The binder covers a mostly helical face of a cold-shock DNA-binding family protein from Nostocales, a surface where aromatic and aliphatic side chains lie among many charged ones.

Target sequence: MQTPLQVTFRNVQSSATVESKIREYVEKLNKLYNRITSCRVVVDLPHRNQNKGKLYHVQIDLTVPQGELVINRNPSQNQSHTNLYVALHDAFDIAKRQLISHLDMQRKV

Starting antibody Fv: VH: EVQLQQSGTVLARPGTSVKMSCKASGYTSDDTPIHWVKQRPGQGLEWIGSIFLDYGYSNYKQKFKGKAKLTAVTSASTAYMEVNSLTNEDSAVYYCTREELLLGFAYWGQGTLVTVSA VL: DIQMTQTTSSLSASLGDRVTIGCRASQDITRLLNWYQQKPDGAVRLLIYYADFLESGVPSRFSGSGSGTHFSLTISNLEQEDIGTYFCHQDATRSTTFGSGTKLEIK

Modelled complex:
């Protein structure tokens, strides 16, 4: 069963390939926790620090029971994020950790 | 099928360097890094660092910064690790491995044995 | 860095036995712990990811449990092919770490 997913591209040309990769990540998260009710991903290329080139920003919003987990609310300063796929990997790696931490907090309650 | 093929055994002298390779085949992915792991004889596994094959961005465990250098040749689907200033402590089997998207190290190379002796 | 401790460095068991291998983390890693098997020839494979998820192709006699700082790997109905060294691995930090390993021998 697929988790509902919405991908928004801001200042970045939309790409079915990128959306497919994001779907793969979301399905991996769903394996870890099957109560994710929706996922929204914003892929952005904000004009930040123009002297260092453009850095991709990937924000992830996961809807779970009793709330919403927001990953990468603020843009990154990491220079490896000039590559979108590195930025995607790093964002979902953080999402994985935050999701598992949320699960542990619910068990303690 | 995903495969990681590593270069062969190296016999090296102290103070020199060694460069070993890890060739990936069976799929292409820009977002799944190659990881390197050290195992000394009779010892456990120790993570060295990782590199994104297509982009050359790398991360290192602190103790290996300056000791190991990770590089990649995208057109050859090959990651490299160079270990410098070799000592007996560097005698080990070195593995390359690749994560299954967020989910542990699912694919392993066969390992490269490095022996450092005077 | 997070220290991963496997206090049992080796153990010996008979075919058909139920074997439990422990692993302890120096700080709370939630469920971000994996298990690997290294065969005598050096080949390594992933068995369990995220404490208790069985990797594809791994026999169901392998199971994992635990959360926080204490984890275990259980092998039910031990078979000859299970000879090897078992490593736990934390993935809670970017600088991931492995346990020292537990060598399993068959009597």
């Amino acid at each position: 069963m697929q988790t509902p997913l919405q991908v928004t591209f801001r200042n970045v040309q939309s790409s079915a390939t990128v959306e497919s990769k994001i779907r793969e990540y979301v399905e991996k998260l769903n394996k870890l926790y099957n109560r994710i009710t929706s996922c929204r991903v914003v892929v952005d290329l904000p004009h930040r620090n123009q002297n260092k080139g453009k850095l991709y920003h990937v924000q992830i919003d996961l809807t779970v029971p009793q709330g919403e987990l927001v990953i990468n609310r603020n843009p990154s300063q990491n220079q490896s994020h000039t590559n979108l796929y590195v930025a995607l990997h790093d964002a979902f790696d953080i999402a994985k950790r935050q999701l598992i931490s949320h699960l542990d907090m619910q068990r303690k309650v | 099928e995903v495969q990681l093929q590593q270069s062969g055994t190296v016999l090296a002298r102290p103070g020199t360097s060694v460069k070993m390779s890890c060739k990936a085949s069976g799929y292409t992915s820009d977002d799944t890094p190659i990881h390197w792991v050290k195992q000394r004889p009779g010892q456990g596994l120790e993570w060295i660092g990782s590199i994104f094959l297509d982009y050359g961005y790398s991360n290192y465990k602190q103790k290996f910064k300056g000791k190991a250098k990770l590089t990649a040749v995208t057109s050859a689907s090959t990651a490299y690790m160079e270990v410098n200033s070799l000592t007996n402590e560097d005698s080990a089997v070195y593995y390359c491995t690749r994560e299954e998207l967020l989910l542990g190290f699912a694919y392993w190379g066969q390992g490269t044995l490095v022996t450092v002796s005077a | 860095d997070i220290q991963m401790t496997q206090t049992t460095s080796s153990l010996s068991a008979s075919l058909g036995d139920r074997v439990t291998i422990g692993c302890r983390a120096s700080q709370d890693i939630t469920r971000l712990l994996n298990w690997y098997q290294q065969k005598p020839d050096g080949a390594v494979r992933l068995l369990i990811y995220y404490a208790d998820f069985l990797e594809s192709g791994v026999p169901s006699r392998f199971s994992g449990s635990g959360s926080g700082t204490h984890f275990s790997l259980t092998i039910s109905n031990l078979e000859q092919e299970d000879i090897g060294t078992y490593f736990c691995h934390q993935d809670a930090t970017r600088s991931t770490t492995f346990g020292s390993g537990t060598k399993l021998e068959i009597k």

All structures and changes in binding here come from computation, not experiment. Numbering runs sequentially along each chain rather than following an antibody scheme. Binder residues are labelled VH or VL, and unlabelled residues belong to the target.

At the start, CDR-H3 lies against Tyr25, Lys28 and Phe92 on two helices. CDR-H1 and CDR-H2 cover Tyr85, Val86 and His89, while VL meets the stretch from Lys96 to Asp104.

## Variant 1

VH Asp30→Ser with VH Leu101→Ile ranks about the same as the starting design, which stays. The aspartate has no steady contact to lose, and serine only grazes Lys21. Isoleucine keeps leucine's packing on Tyr25 and Lys28, giving up Glu24.

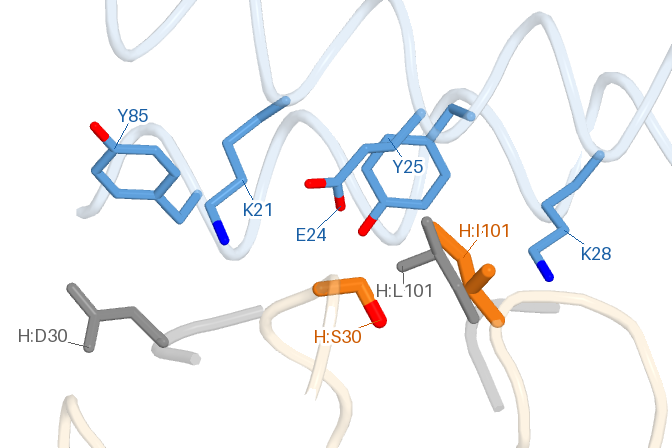
VH Leu101→Ile and VH Asp30→Ser near Lys21, Tyr25 and Lys28, with old side chains gray, new ones orange and target residues blue. Here and below, any dashes link polar atoms that lie close in one sampled model; some don't hold up in repeat predictions, and the text doesn't count them.

## Variant 2

With VH Asp31→Tyr and VL Arg94→Gln, predicted affinity is essentially unchanged, and neither is kept. Tyrosine still packs on Lys21 and Tyr85 but cannot form aspartate's salt bridge to Lys21, suggesting that this bridge is dispensable here. VL position 94 is marginal before and after.

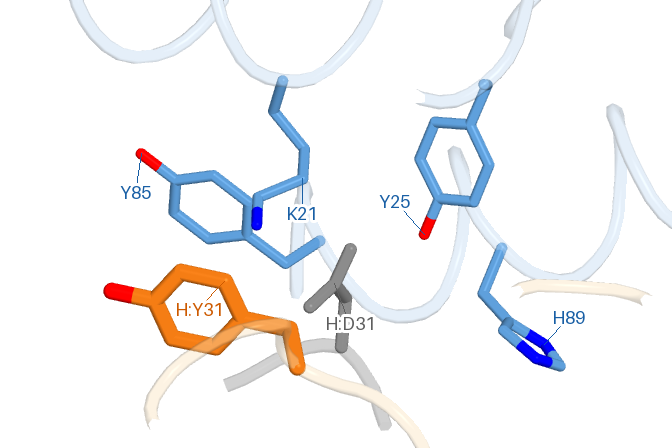
VH Asp31→Tyr beside Lys21 and Tyr85.

## Variant 3

VH Phe52→Asn plus VH Tyr57→Trp ranks worse than the start. Small, polar asparagine loses phenylalanine's packing on Val86 and His89. Tryptophan only brushes Gln79 and Ser80, whereas tyrosine packs on Ser80 and Val86 and hydrogen-bonds to Thr82. Uncovering the hydrophobic Val86 is a plausible cost.

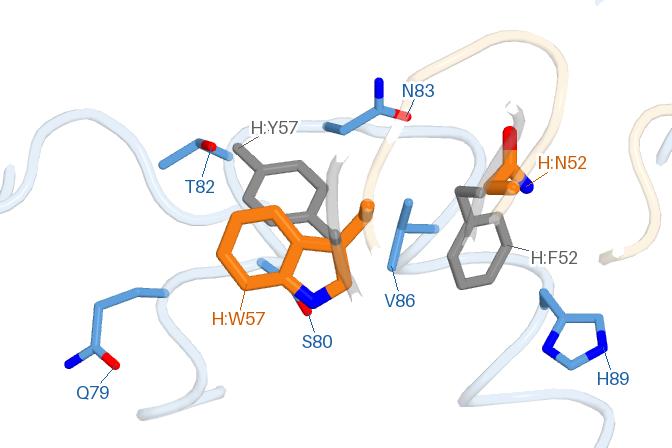
VH Tyr57→Trp and VH Phe52→Asn around Ser80, Thr82, Val86 and His89.

## Variant 4

Combining VH Tyr57→Glu, VH Leu101→Met, VH Leu102→Tyr and VL Phe53→Gly leaves the ranking about level, so the start stands. Glutamate hydrogen-bonds to His81 and still touches Val86. Methionine retains only Lys28, tyrosine trades Tyr25, Leu29 and Phe92 for Lys96, and glycine loses Leu32. Gains elsewhere, including a salt bridge from VL Asp52 to Arg107, may offset the losses.

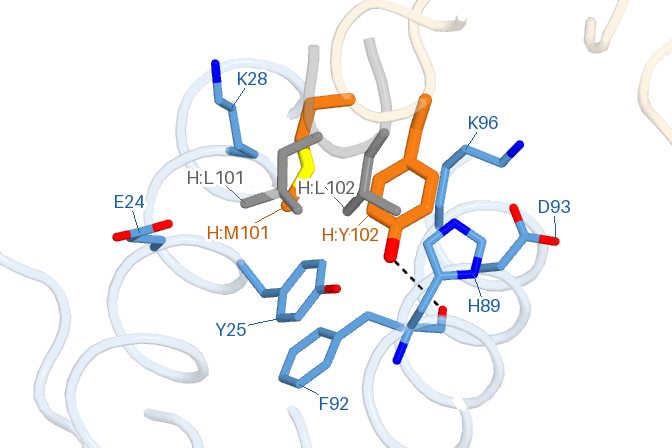
VH Leu102→Tyr and VH Leu101→Met near Tyr25, Lys28, Phe92 and Lys96.

## Variant 5

Predicted affinity is higher with VH Leu101→Phe and VH Leu103→Val, and this becomes the best design so far. Phenylalanine keeps Tyr25 and Lys28, adds Phe92, Asp93 and Lys96, and forms a backbone hydrogen bond to Lys96. Valine gives up Lys31 and Leu32. A broad ring bridging both helices is the likely benefit, although the substitutions are not tested separately.

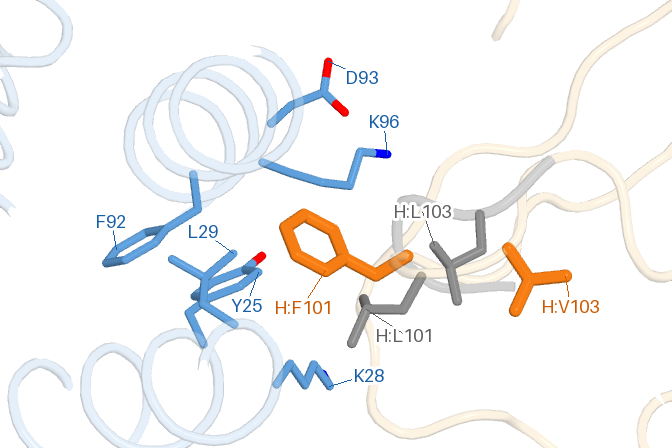
VH Leu101→Phe and VH Leu103→Val near Tyr25, Lys28, Phe92 and Lys96, with the old binder superimposed on the new pose.

## Variant 6

VH Tyr55→His together with VH Tyr57→Met ranks far worse and is dropped. In the best design so far, VH Tyr55 packs on Asn83, Tyr85 and Val86, and VH Tyr57 on Ser80. The variant cannot be placed reliably on the target, so its contacts offer no explanation.

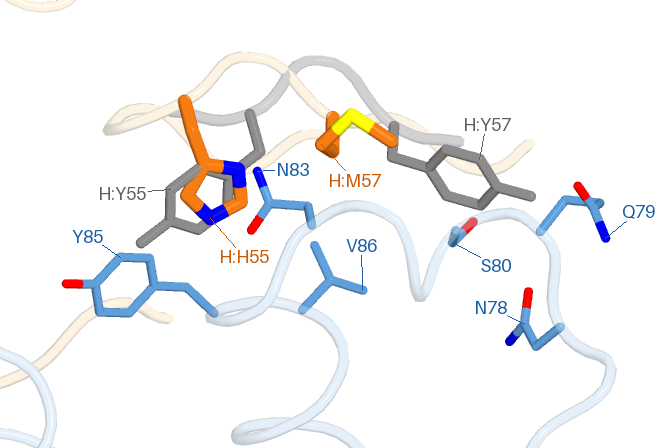
VH Tyr57→Met and VH Tyr55→His near Ser80, Asn83, Tyr85 and Val86.

## Variant 7

For VH Glu99→Leu with VL Thr30→Leu, predicted affinity is much lower. Removing the glutamate should relieve repulsion from Asp93, but its replacement finds no steady contact, and VL position 30 remains peripheral. The binder shifts and VH Tyr55 leaves Asn83 and Tyr85, which may outweigh any relief.

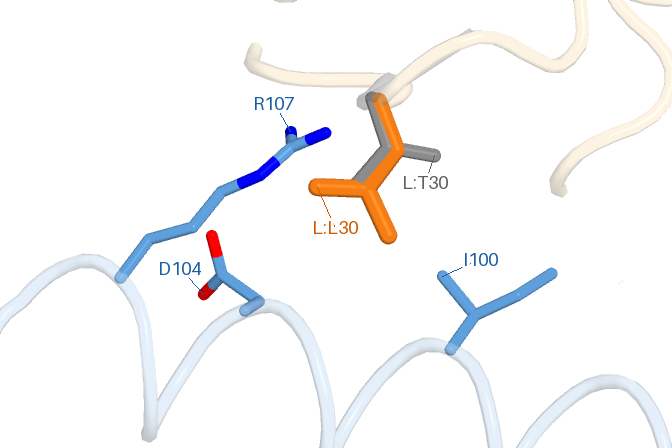
VL Thr30→Leu near Ile100, Asp104 and Arg107, with the old binder superimposed on the new pose.

## Variant 8

The pair VH Tyr57→His and VL Thr30→Ser ranks better and is carried forward. Histidine packs on Val86 rather than Ser80, and serine settles against Ser101, which threonine only skims. Both side chains are smaller and may fit more snugly, but their separate contributions are unknown.

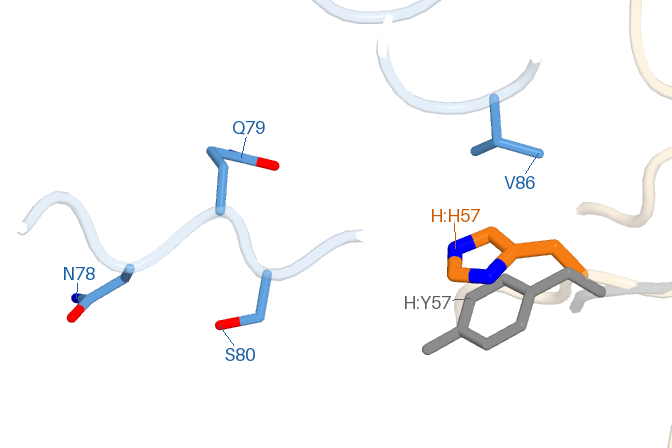
VH Tyr57→His near Ser80 and Val86.

## Variant 9

VH Pro33→Ile, VL Arg31→Ile, VL Phe53→Asn and VL Asp91→Ile together give higher predicted affinity, and all are kept. VH Ile33 packs on His89, which proline hardly reaches. VL Ile31 preserves contact with Ile100 and Asp104 while removing a positive charge near Arg107. VL positions 53 and 91 have little or no contact either way. Closer packing and less repulsion could both contribute.

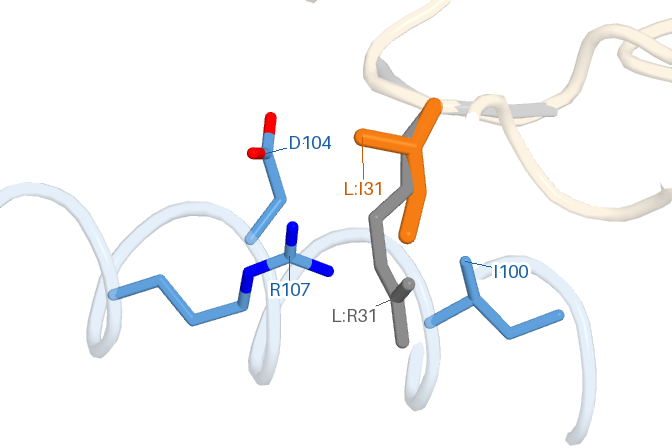
VL Arg31→Ile beside Ile100, Asp104 and Arg107.

## Variant 10

VH Tyr55→Val and VL Tyr50→Glu rank far worse than the new best design so far. Valine reaches Asn83 but not Tyr85 or Val86. Glutamate makes only glancing contacts where tyrosine packs on Leu32 and Ile100. Those hydrophobic residues probably suit a ring better than a carboxylate, even with Lys96 nearby.

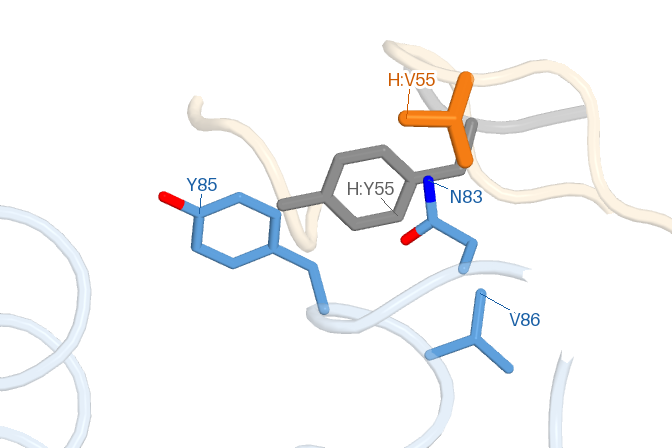
VH Tyr55→Val beside Asn83, Tyr85 and Val86.

## Variant 11

Predicted affinity is lower after VH Phe101→Ile and VL Ile31→Gly. Of phenylalanine's broad footprint, which now includes His89, isoleucine retains only Tyr25, and the backbone hydrogen bond to Lys96 disappears. Glycine scarcely meets Ile100 and Asp104. Both sites lose packing, so either could be responsible.

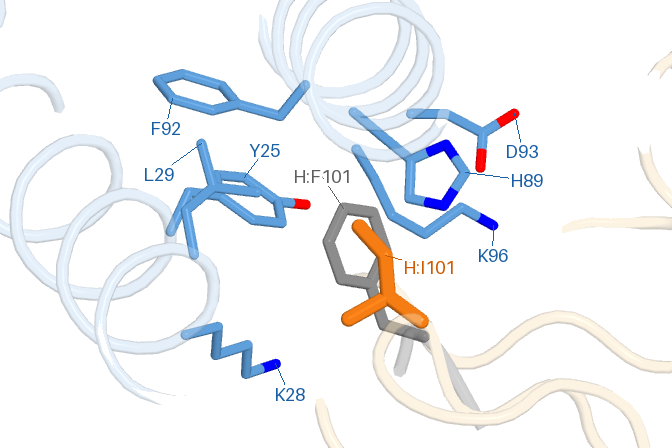
VH Phe101→Ile among Tyr25, Lys28, His89, Phe92 and Lys96.

## Variant 12

VL Ser30→Ala with VL Asp52→Ser makes no clear difference to the ranking and is not adopted. Alanine packs on Asp104 instead of hydrogen-bonding to it, and VL position 52 loses its salt bridge to Arg107. These polar contacts may be worth little, or a new bridge from VL Asp28 to Lys108 may compensate.

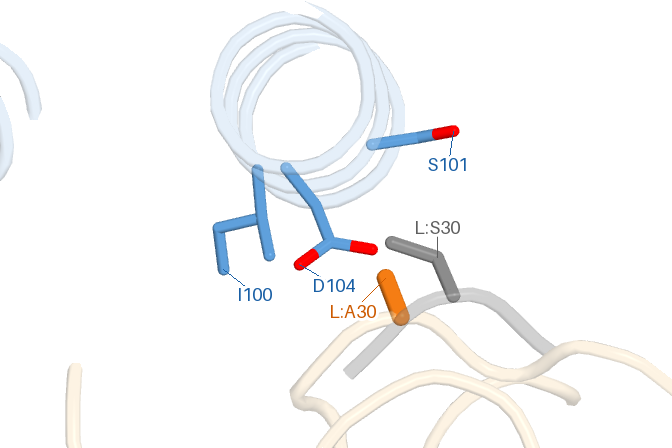
VL Ser30→Ala beside Ser101 and Asp104.

## Variant 13

The set VH Asp31→Thr, VH Phe52→Ile, VH Tyr55→Thr and VL Ala92→Pro ranks far worse. VH Thr31 exchanges polar bonds with Lys21 and Tyr25 for packing on His89. Neither replacement in CDR-H2 holds a steady contact. Proline, which has no amide hydrogen, loses alanine's backbone hydrogen bond to Arg97. The pose moves, plausibly because several anchors go at once.

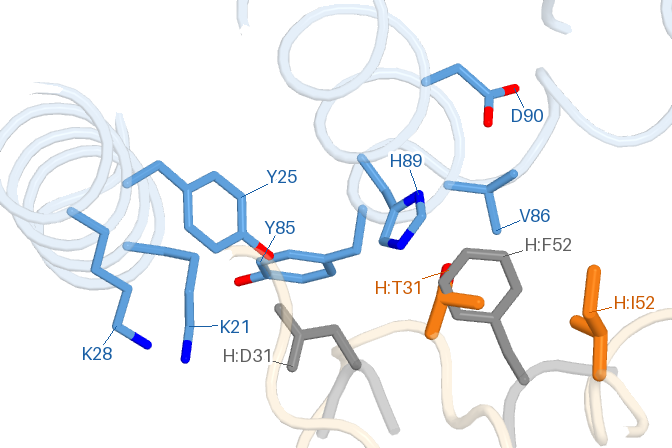
VH Asp31→Thr and VH Phe52→Ile near Lys21, Tyr25, Val86 and His89.

## Variant 14

VH Asp30→Gly, VH Asp31→Thr, VH Phe52→Trp and VL Ile31→Phe yield much lower predicted affinity. Both salt bridges to Lys21 vanish. Tryptophan keeps Val86 and His89, and VL Phe31 extends isoleucine's packing to Leu103 and Arg107. Earlier variants tolerate losing either aspartate, so losing both may be the problem, though the bulkier rings could also fit poorly.

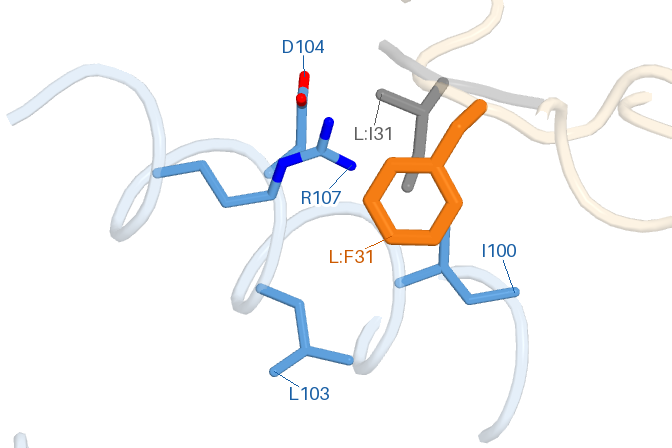
VL Ile31→Phe against Ile100, Leu103, Asp104 and Arg107.

## Variant 15

With VH Tyr55→Asn and VH Leu102→Tyr, the design ranks worse. Asparagine loses Tyr85 and only brushes Asn83 and Val86. The new tyrosine adds Leu32 to leucine's contacts with Lys28 and Lys31, but VH Phe101 slips off His89 and Asp93. As VH Tyr102 also appears in the neutral variant 4, the loss of VH Tyr55 is the likelier cause.

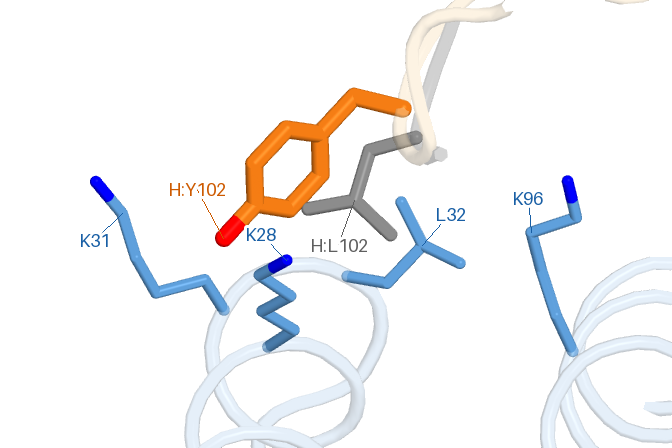
VH Leu102→Tyr beside Lys28, Lys31 and Leu32.

## Variant 16

Predicted affinity is far lower for VH Ile33→Ser plus VL Leu32→Tyr. Serine loses isoleucine's packing on His89, and VH Phe101 leaves that residue too. Tyrosine touches Arg97 and Ile100 just as leucine does. Exposure of His89 may matter, but crowding by the larger ring cannot be excluded.

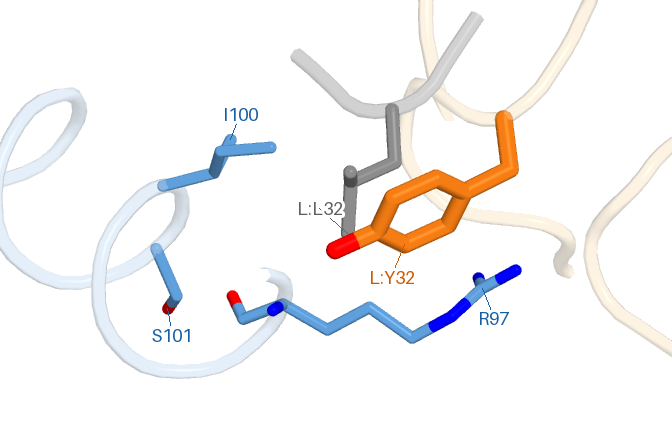
VL Leu32→Tyr beside Arg97 and Ile100.

## Variant 17

VH Phe101→Gly with VL Leu32→Glu ranks far worse and is not kept. Glycine leaves only a faint contact with Lys28 where the ring spans both helices, and the binder shifts. Glutamate stays on Ile100 and swaps packing on Arg97 for a salt bridge to Lys96, which apparently cannot make up for the losses.

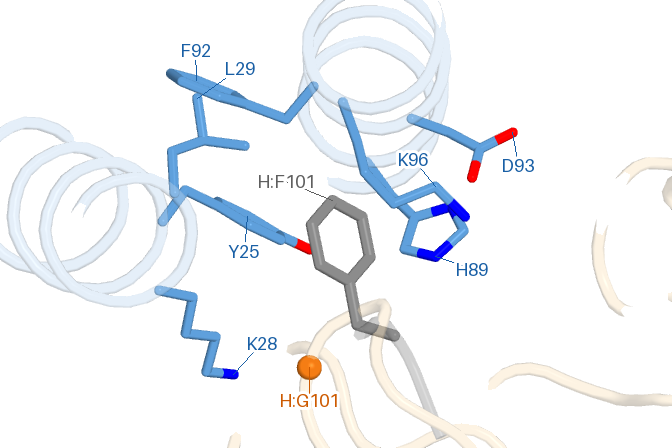
VH Phe101→Gly among Tyr25, Lys28, His89, Phe92 and Lys96.

## What the target wants

The best design overall is variant 9, which also carries the substitutions of variants 5 and 8. It ranks far better than the start, and its interface is predicted with confidence.

Final design: VH: EVQLQQSGTVLARPGTSVKMSCKASGYTSDDTIIHWVKQRPGQGLEWIGSIFLDYGHSNYKQKFKGKAKLTAVTSASTAYMEVNSLTNEDSAVYYCTREEFLVGFAYWGQGTLVTVSA VL: DIQMTQTTSSLSASLGDRVTIGCRASQDISILLNWYQQKPDGAVRLLIYYADNLESGVPSRFSGSGSGTHFSLTISNLEQEDIGTYFCHQIATRSTTFGSGTKLEIK

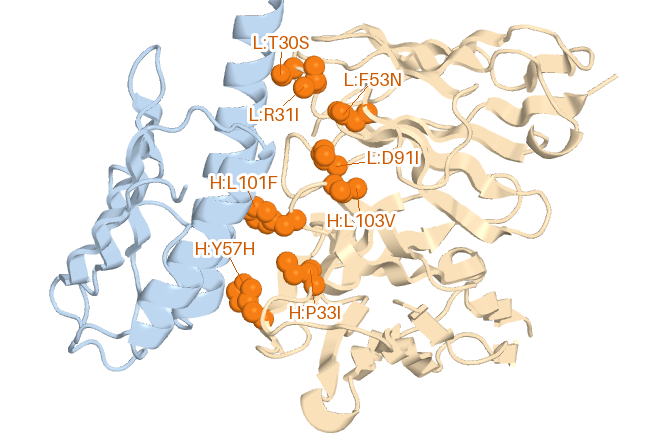
The whole final complex, with the target pale blue, the binder pale orange and side chains that differ from the start as orange spheres.

The predictions favor aromatic packing at the heart of the interface: phenylalanine at VH 101 between Tyr25, Phe92 and Lys96, tyrosine at VH 55 over Asn83, Tyr85 and Val86, and phenylalanine at VH 52 on Val86 and His89. Every variant that replaces one of these rings ranks worse, though always alongside other substitutions.

Around them, the favored design places medium-sized aliphatic side chains at VH 33 against His89 and at VL 31 and VL 32 against Ile100, with VL Tyr50 covering Leu32 and Ile100. VH His57 and VL Ser30 provide compact contacts at the edges. An acidic residue in CDR-H1 facing Lys21 seems worth keeping, although individual peripheral salt bridges appear replaceable.

The predictions argue against shrinking the central rings, trading hydrophobic packing for charge, and perhaps putting a positive side chain beside Arg107. Extra bulk and the removal of a like-charge pair do not guarantee improvement, especially when the core packing is disturbed.